Target: DUF5678 domain-containing protein from Alphaproteobacteria.

Target sequence: MDIEREKREVDRNYGVFMPRLAEFLPDHRDQWALMRDGEVLGFYEKPGEAIDEARSRFADEIFSLQEVTDERIDLGFYSHVAIH

Starting nanobody, numbered sequentially along the chain: EVQLVESGGGLVQTGDSLRLSCAASGSISNVLMLAWFRQAPGKQRELVARVIYTGSTEYADFAKVRFTISRDTAKQTVYLQMSSLRPEDTAVYYCAVVDDDGAYWGQGTQVTVSS

Modelled complex:
Amino acid sequence: MDIEREKREVDRNYGVFMPRLAEFLPDHRDQWALMRDGEVLGFYEKPGEAIDEARSRFADEIFSLQEVTDERIDLGFYSHVAIH
Amino acid sequence: EVQLVESGGGLVQTGDSLRLSCAASGSISNVLMLAWFRQAPGKQRELVARVIYTGSTEYADFAKVRFTISRDTAKQTVYLQMSSLRPEDTAVYYCAVVDDDGAYWGQGTQVTVSS
């Protein structure tokens, strides 16, 4: 039952990301933050680059991706989670 | 450059149904996520429904029974079928797409549900 774990990961990461958005904007506006376990692991120019990196690093596919923007509603999502 | 245009909003009565459409123009690369969000006056934006690249679909709790997200990949169109509408569903509804290259938002379509 990894779907619920993935949802909790996304919620945790989002809760860490949003208070720090102003910190990220000067250097990373319009980039994509890769997050896992409540930590920002890196910033990527394109979401496809971030997804490729995350899937190469995390066999459990537990991570989230956040757009670094203050203009509109940001887009976060979780990756596929393999379910028995 | 991708442009998204929502349509299908309007003024309806409690209990009515609506289908929102989101048509994409331009070339979309590898799609990672398709979603509908909404924003009511004075409130924060909230997810309504999304489909991610794995095929998984997620609905907000308020939408799980009453709303259905779907897509027509040949037409590059995303739909939100809404039923049993309530005044609390009054909001601007936004379509969003994330592909390998970035994120795209529509301008939104207003849905107003009167009691």
């Amino acid at each position: 039952m990894d779907i619920e774990r993935e949802k909790r990961e996304v919620d945790r990461n989002y809760g860490v990301f949003m208070p720090r958005l102003a910190e990220f904007l000067p250097d990373h506006r319009d980039q994509w933050a890769l997050m896992r376990d409540g930590e920002v692991l890196g910033f990527y120019e394109k979401p496809g680059e971030a997804i490729d990196e995350a899937r190469s690093r995390f066999a459990d596919e537990i991570f989230s991706l956040q757009e670094v923007t203050d203009e509109r509603i940001d887009l976060g999502f979780y990756s596929h989670v393999a379910i028995h | 450059e991708v442009q998204l245009v929502e349509s299908g909003g309007g003024l309806v009565q409690t209990g009515d149904s609506l289908r929102l459409s989101c048509a994409a123009s331009g070339s979309i690369s590898n799609v990672l996520m398709l979603a509908w969000f909404r924003q009511a006056p004075g409130k924060q934006r909230e997810l309504v429904a999304r489909v991610i690249y794995t095929g998984s679909t997620e609905y907000a709790d308020f939408a799980k029974v009453r709303f259905t997200i779907s897509r027509d990949t040949a037409k590059q169109t995303v739909y939100l079928q809404m039923s049993s509408l309530r005044p609390e569903d009054t909001a601007v509804y936004y379509c969003a797409v994330v592909d390998d290259d970035g994120a795209y938002w529509g301008q939104g379509t207003q849905v107003t549900v009167s009691s």

All structures and binding effects described here were computed, not measured.

## Positions 53, 101 and 102

The first mutant combined Y to I at position 53, D to L at 101 and G to I at 102. Binder Y53 had rested against target I51 and R55, D101 had formed a salt bridge with target K46, and G102 had grazed target W32 and P47. Predicted affinity fell sharply, and the starting nanobody remained the working design. No reliable pose emerged, though losing both aromatic packing and a charge pair was a plausible cause.

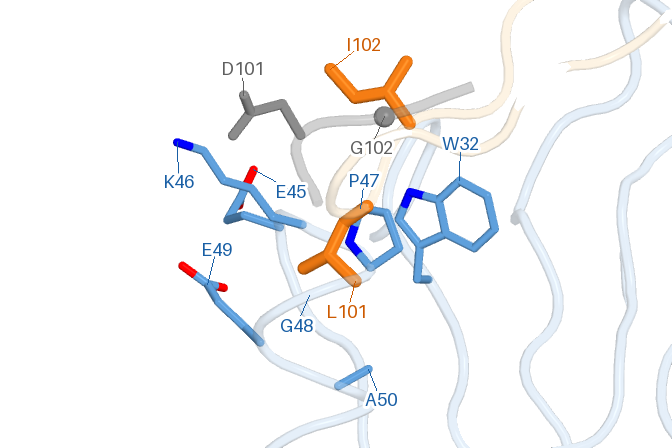
D to L at 101 and G to I at 102, overlaid on the earlier pose near target W32, K46 and P47, with old side chains gray, new ones orange and target residues blue. Here and below, any dashes link polar atoms that lie close in one sampled model; the text counts only contacts that most of the models share.

## Position 57

T to I at position 57 replaced a CDR2 residue with no stable target contact. Predicted affinity was essentially unchanged, and the edit was dropped. The pose shifted, but isoleucine found no partner either.

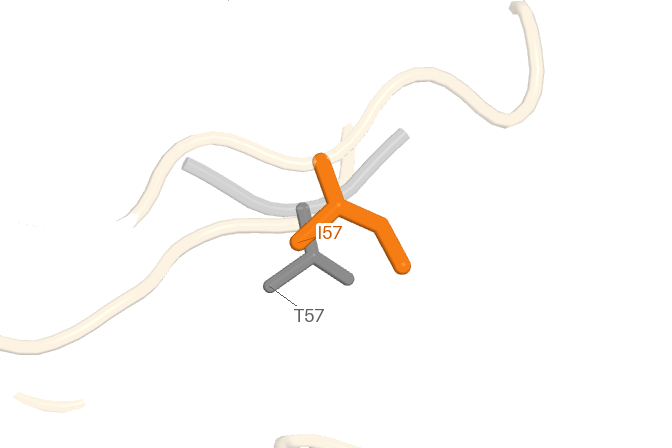
T to I at 57, with no target residue close enough to draw.

## Position 50

R to K at position 50 altered a CDR2 residue that brushed target G76, F77 and Y78. Predicted affinity rose, and this mutant became the working design. The binder repositioned, with K50 lightly touching target F77, Y78 and H80. These faint contacts did not explain the gain.

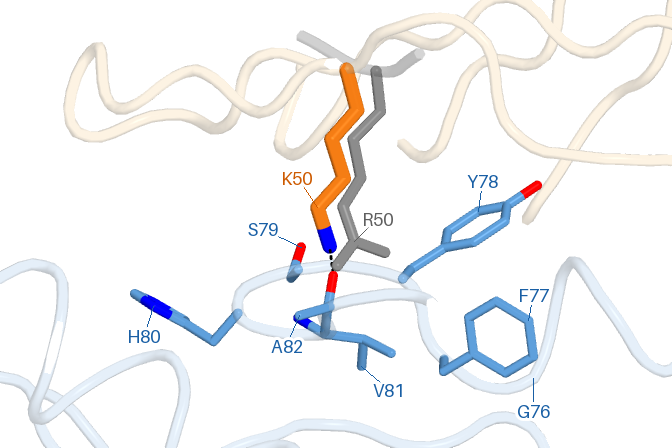
R to K at 50, beside target G76, F77, Y78 and H80.

## Position 98

V to I at position 98 enlarged a CDR3 side chain seated against target W32 and P47. The mutant was level by the score and was not retained. Isoleucine kept both contacts and reached target V81, suggesting room for an extra methyl group but little need for it.

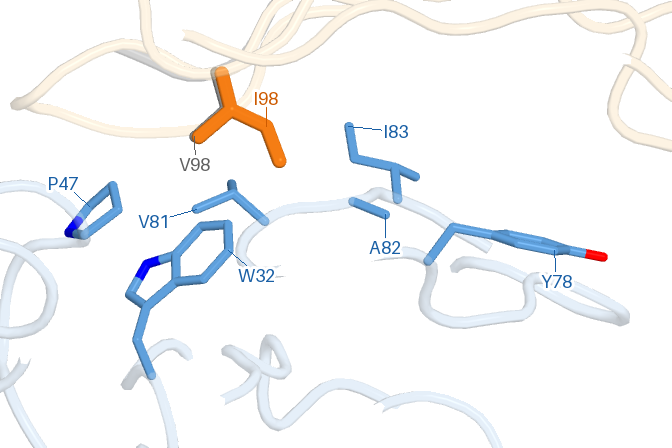
V to I at 98, with target W32, P47 and V81.

## Position 32

In CDR1, L to Y at position 32 replaced a leucine lying against target P47 and I51. The edit was predicted to impair binding and was discarded. Tyrosine met target G48 and I51 in a shifted pose, while binder Y53 lost its packing against I51. The larger ring probably displaced its neighbor from their shared patch.

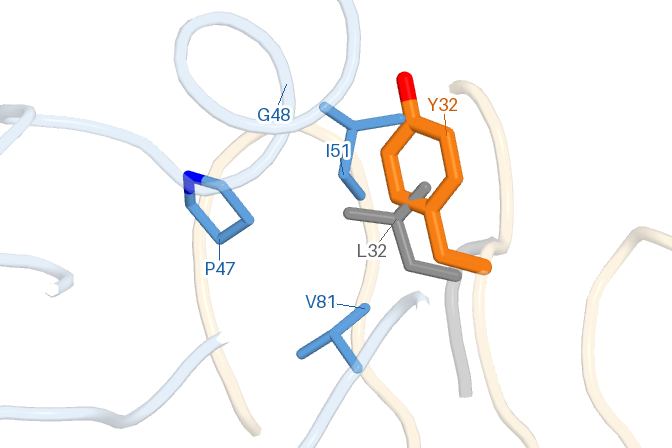
L to Y at 32, near target P47, G48 and I51.

## Position 58

E to Y at position 58 changed a CDR2 residue that had no persistent partner. Predicted affinity held steady, and glutamate stayed. The pose moved and tyrosine hydrogen-bonded to target E6, a bond that may have done little more than replace one to water.

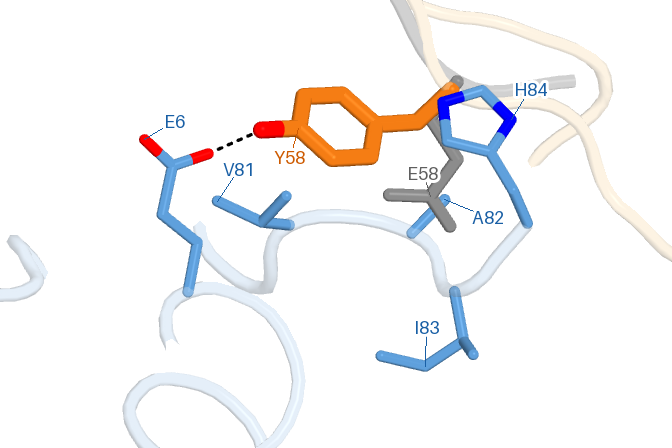
E to Y at 58, with target E6, I83 and H84.

## Positions 32, 52 and 53

This mutant carried L to A at position 32, I to K at 52 and Y to L at 53. Binder L32 had covered target P47 and I51, and I52 had grazed target H80. Y53 had packed against target I51 and R55 and hydrogen-bonded to E61. The mutant was far inferior by the score and was set aside.

Only glancing contacts remained at these positions in the altered pose: A32 with target I51, K52 with target E6 and H84, and L53 with target R55. Smaller side chains probably left the patch underfilled, although no edit was isolated.

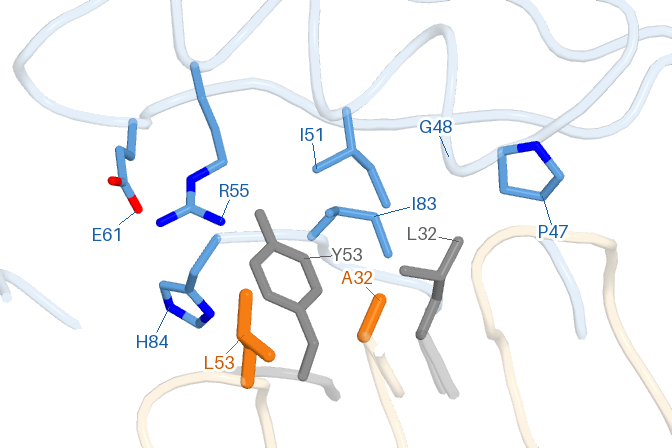
Y to L at 53 and L to A at 32, facing target P47, I51, R55 and E61.

## Positions 53, 54 and 99

Y to W at position 53 accompanied T to W at 54 and D to N at 99. Binder Y53 had engaged target I51, R55 and E61, whereas T54 had only skimmed target E61, and D99 target P47 and G48. Predicted affinity was much lower, and none was kept. W54 lay against target V81, A82 and H84, but W53 had no stable contact and binder L32 left target P47. Adjacent bulky rings may have forced this rearrangement.

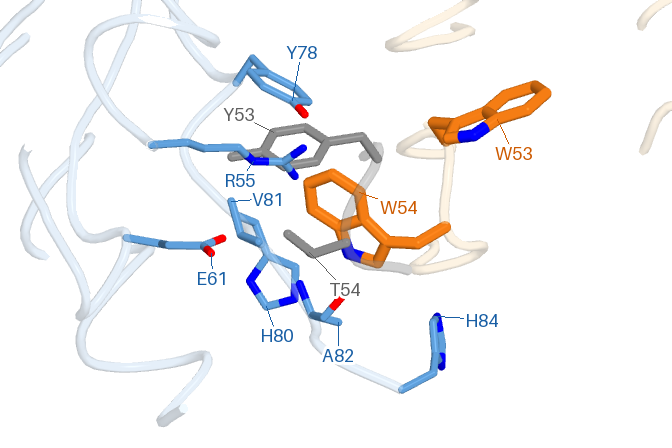
Y to W at 53 and T to W at 54, with target R55, E61, V81, A82 and H84.

## Position 103

A to N at position 103 replaced a small CDR3 residue resting on target W32. The edit was expected to hurt binding and was rejected. Asparagine retained W32, added target L75 and hydrogen-bonded to target E67, while binder K50 reached target I83 in a shifted pose. The added contacts did not explain the decline, though partly burying a polar amide may have been costly.

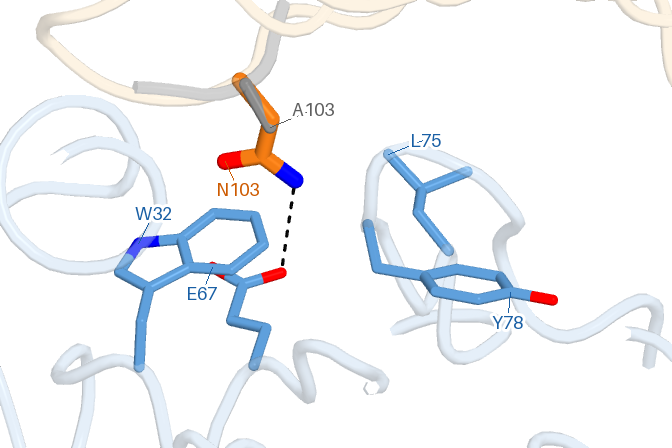
A to N at 103, among target W32, E67 and L75.

## Positions 99, 100 and 102

D to N at positions 99 and 100 came with G to K at 102. Binder D100 had contacted target G48 through packing and a backbone-to-backbone hydrogen bond. D99 had brushed target P47 and G48, and G102 target W32 and P47. Predicted affinity barely moved, and the working design stood. All these contacts persisted despite the more positive charge, probably because none relied on a charged side chain.

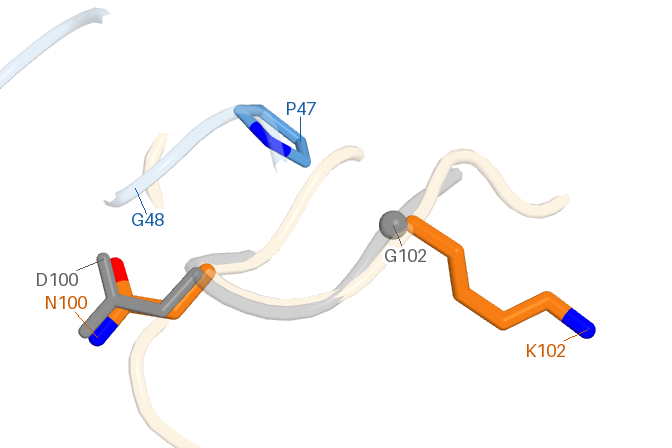
D to N at 100 and G to K at 102, beside target P47 and G48.

## Position 98 revisited

V to R at position 98 put a long, charged side chain where valine had met target W32 and P47. Predicted affinity fell steeply, so valine stayed. Arginine contacted target W32 and F77 and formed a salt bridge with E67, but the pose changed. Binder A103 left W32, and D100 traded its packing and backbone pairing with target G48 for packing against K46 and a different hydrogen bond to G48. Unlike isoleucine, arginine apparently could not fit without unseating CDR3.

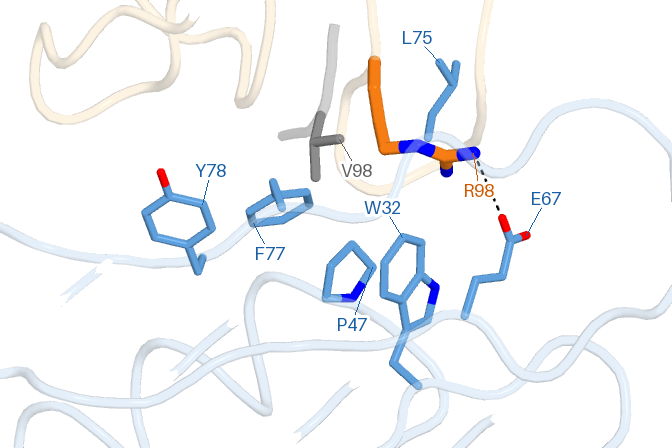
V to R at 98, with target W32, P47, E67 and F77.

## Positions 34, 50 and 58

This mutant combined L to P at position 34, K to R at 50 and E to L at 58. Binder L34 and E58 had lacked stable contacts, and K50 had grazed target F77, Y78 and H80. The set was predicted to impair binding severely and was dropped.

In the new pose, L58 met target I3, R50 brushed target A82 and binder R45 gained target L75. However, binder L32 lost target P47, V98 lost target W32, and binder D61 approached the like-charged target E4. Proline, which lacks a backbone amide hydrogen, may have distorted the strand supporting CDR1.

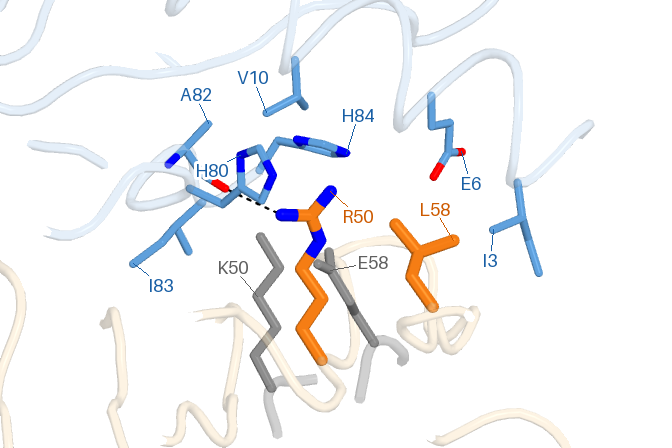
K to R at 50 and E to L at 58, near target I3, E6 and A82.

## Positions 102, 103 and 104

G to V at position 102 was joined by A to H at 103 and Y to V at 104. Binder G102 had skimmed target W32 and P47, A103 had rested on W32, and Y104 had no regular partner. The mutant was markedly inferior by the score and was not carried forward. It could not be placed with confidence, so crowding around target W32 remained only a possible explanation.

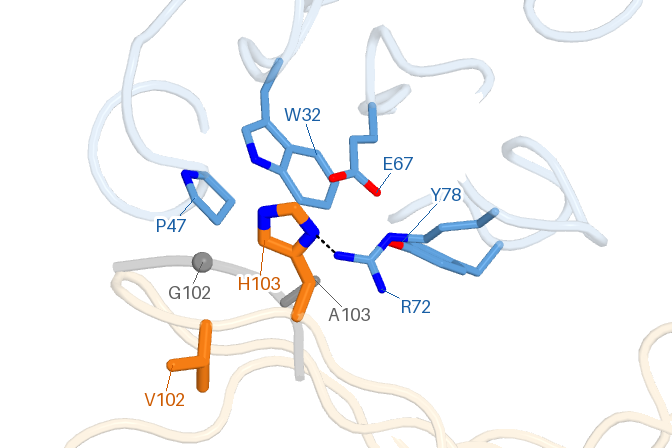
A to H at 103 and G to V at 102, with target W32, P47 and E67.

## Positions 53, 58 and 102

The edits were Y to W at position 53, E to D at 58 and G to V at 102. Binder Y53 had engaged target I51, R55 and E61, E58 had no lasting contact, and G102 had grazed target W32 and P47. Predicted affinity was lower, and the mutant was discarded.

W53 lay against target I51, R55, I83 and H84 without the E61 hydrogen bond. D58 formed a salt bridge with target K7, and V102 brushed target P47. The pose shifted and binder W105 lost target R72, so the losses may have outweighed the new contacts.

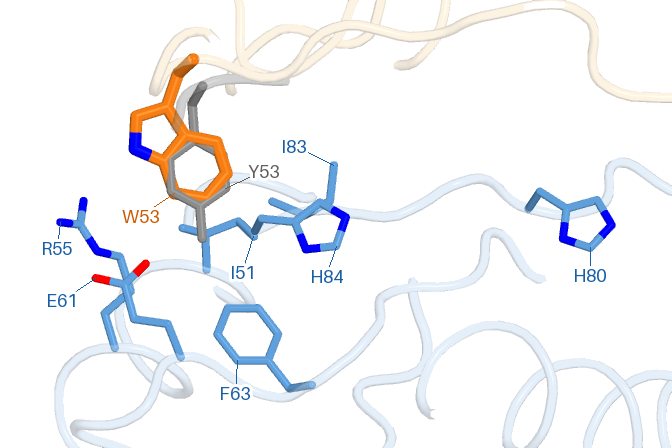
Y to W at 53, among target I51, R55, E61, I83 and H84.

## Position 33

M to T at position 33 shortened a CDR1 residue lying against target Y78. The edit was expected neither to help nor to hurt and was not adopted. Threonine made no stable contact, and binder Y53 left target I51 as the pose moved. The contacts did not show why these losses were tolerated.

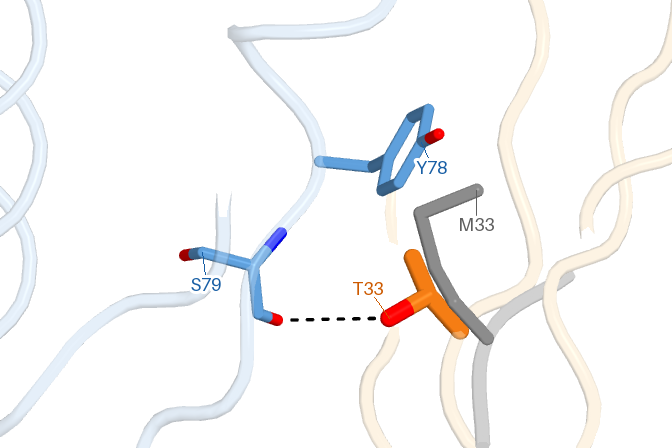
M to T at 33, beside target Y78 and S79.

## Positions 28, 50 and 58

I to L at position 28 was combined with K to R at 50 and E to L at 58. Binder I28 and E58 had no consistent partners, and K50 had lightly touched target F77, Y78 and H80. Predicted affinity was higher, and this mutant became the working design.

L28 made no stable contact. R50 formed a salt bridge with target E6 and a hydrogen bond to the backbone of target A82, while L58 packed against target I3 and K7. Replacing glutamate probably supplied a nonpolar surface for this helix and freed arginine to pair with E6. The same two edits had fared poorly alongside P34, which pointed to proline as the earlier liability, but their separate contributions here were unresolved.

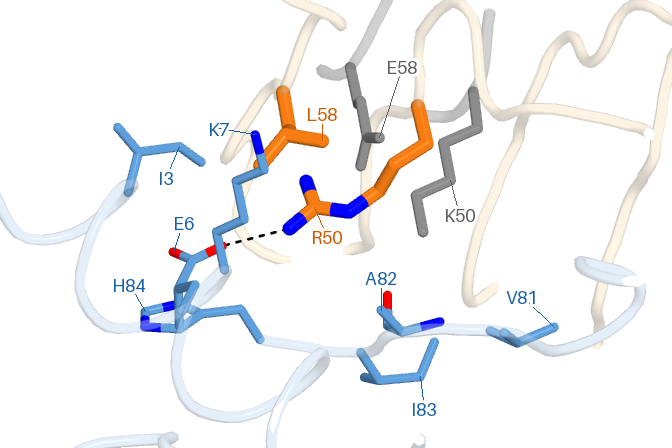
K to R at 50 and E to L at 58, with target I3, E6, K7 and A82.

## The resulting design

Best design overall: EVQLVESGGGLVQTGDSLRLSCAASGSLSNVLMLAWFRQAPGKQRELVARVIYTGSTLYADFAKVRFTISRDTAKQTVYLQMSSLRPEDTAVYYCAVVDDDGAYWGQGTQVTVSS

It differed from the start by I to L at position 28 and E to L at 58, position 50 having returned to arginine. Its predicted affinity was far higher than the starting nanobody's, and its interface was modelled with moderate confidence.

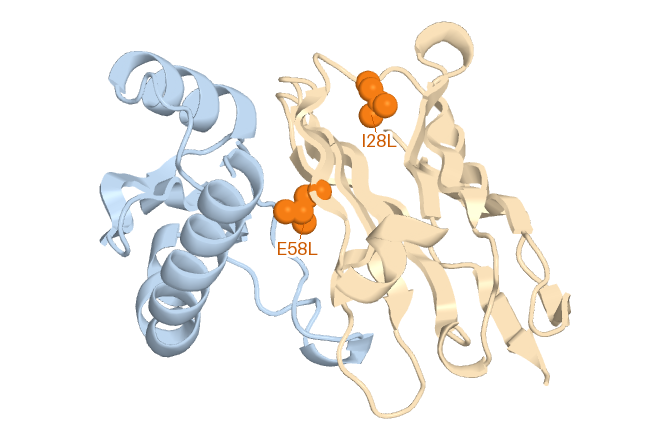
The whole final complex, with the target pale blue, the binder pale orange and the changed side chains, L28 and L58, as orange spheres.

The predictions favored compact nonpolar residues around target W32, P47 and I51: leucine at binder position 32, valine or isoleucine at 98 and alanine at 103. Tyrosine at 53 combined packing against target I51 and R55 with a hydrogen bond to E61. Binder D101 supplied a negative charge for target K46, while position 100 held target G48 through its backbone. Arginine at 50, facing target E6, was favored in combination with leucine at 58 against target I3 and K7. Binder framework residues F37, R45 and W105, never edited, covered target R72, L75, Y78 and S79.

The predictions disfavored tyrosine at 32, arginine at 98 and asparagine at 103, as well as every combination that replaced Y53 or put proline at 34. New hydrogen bonds and salt bridges brought no predicted benefit when the existing packing was lost.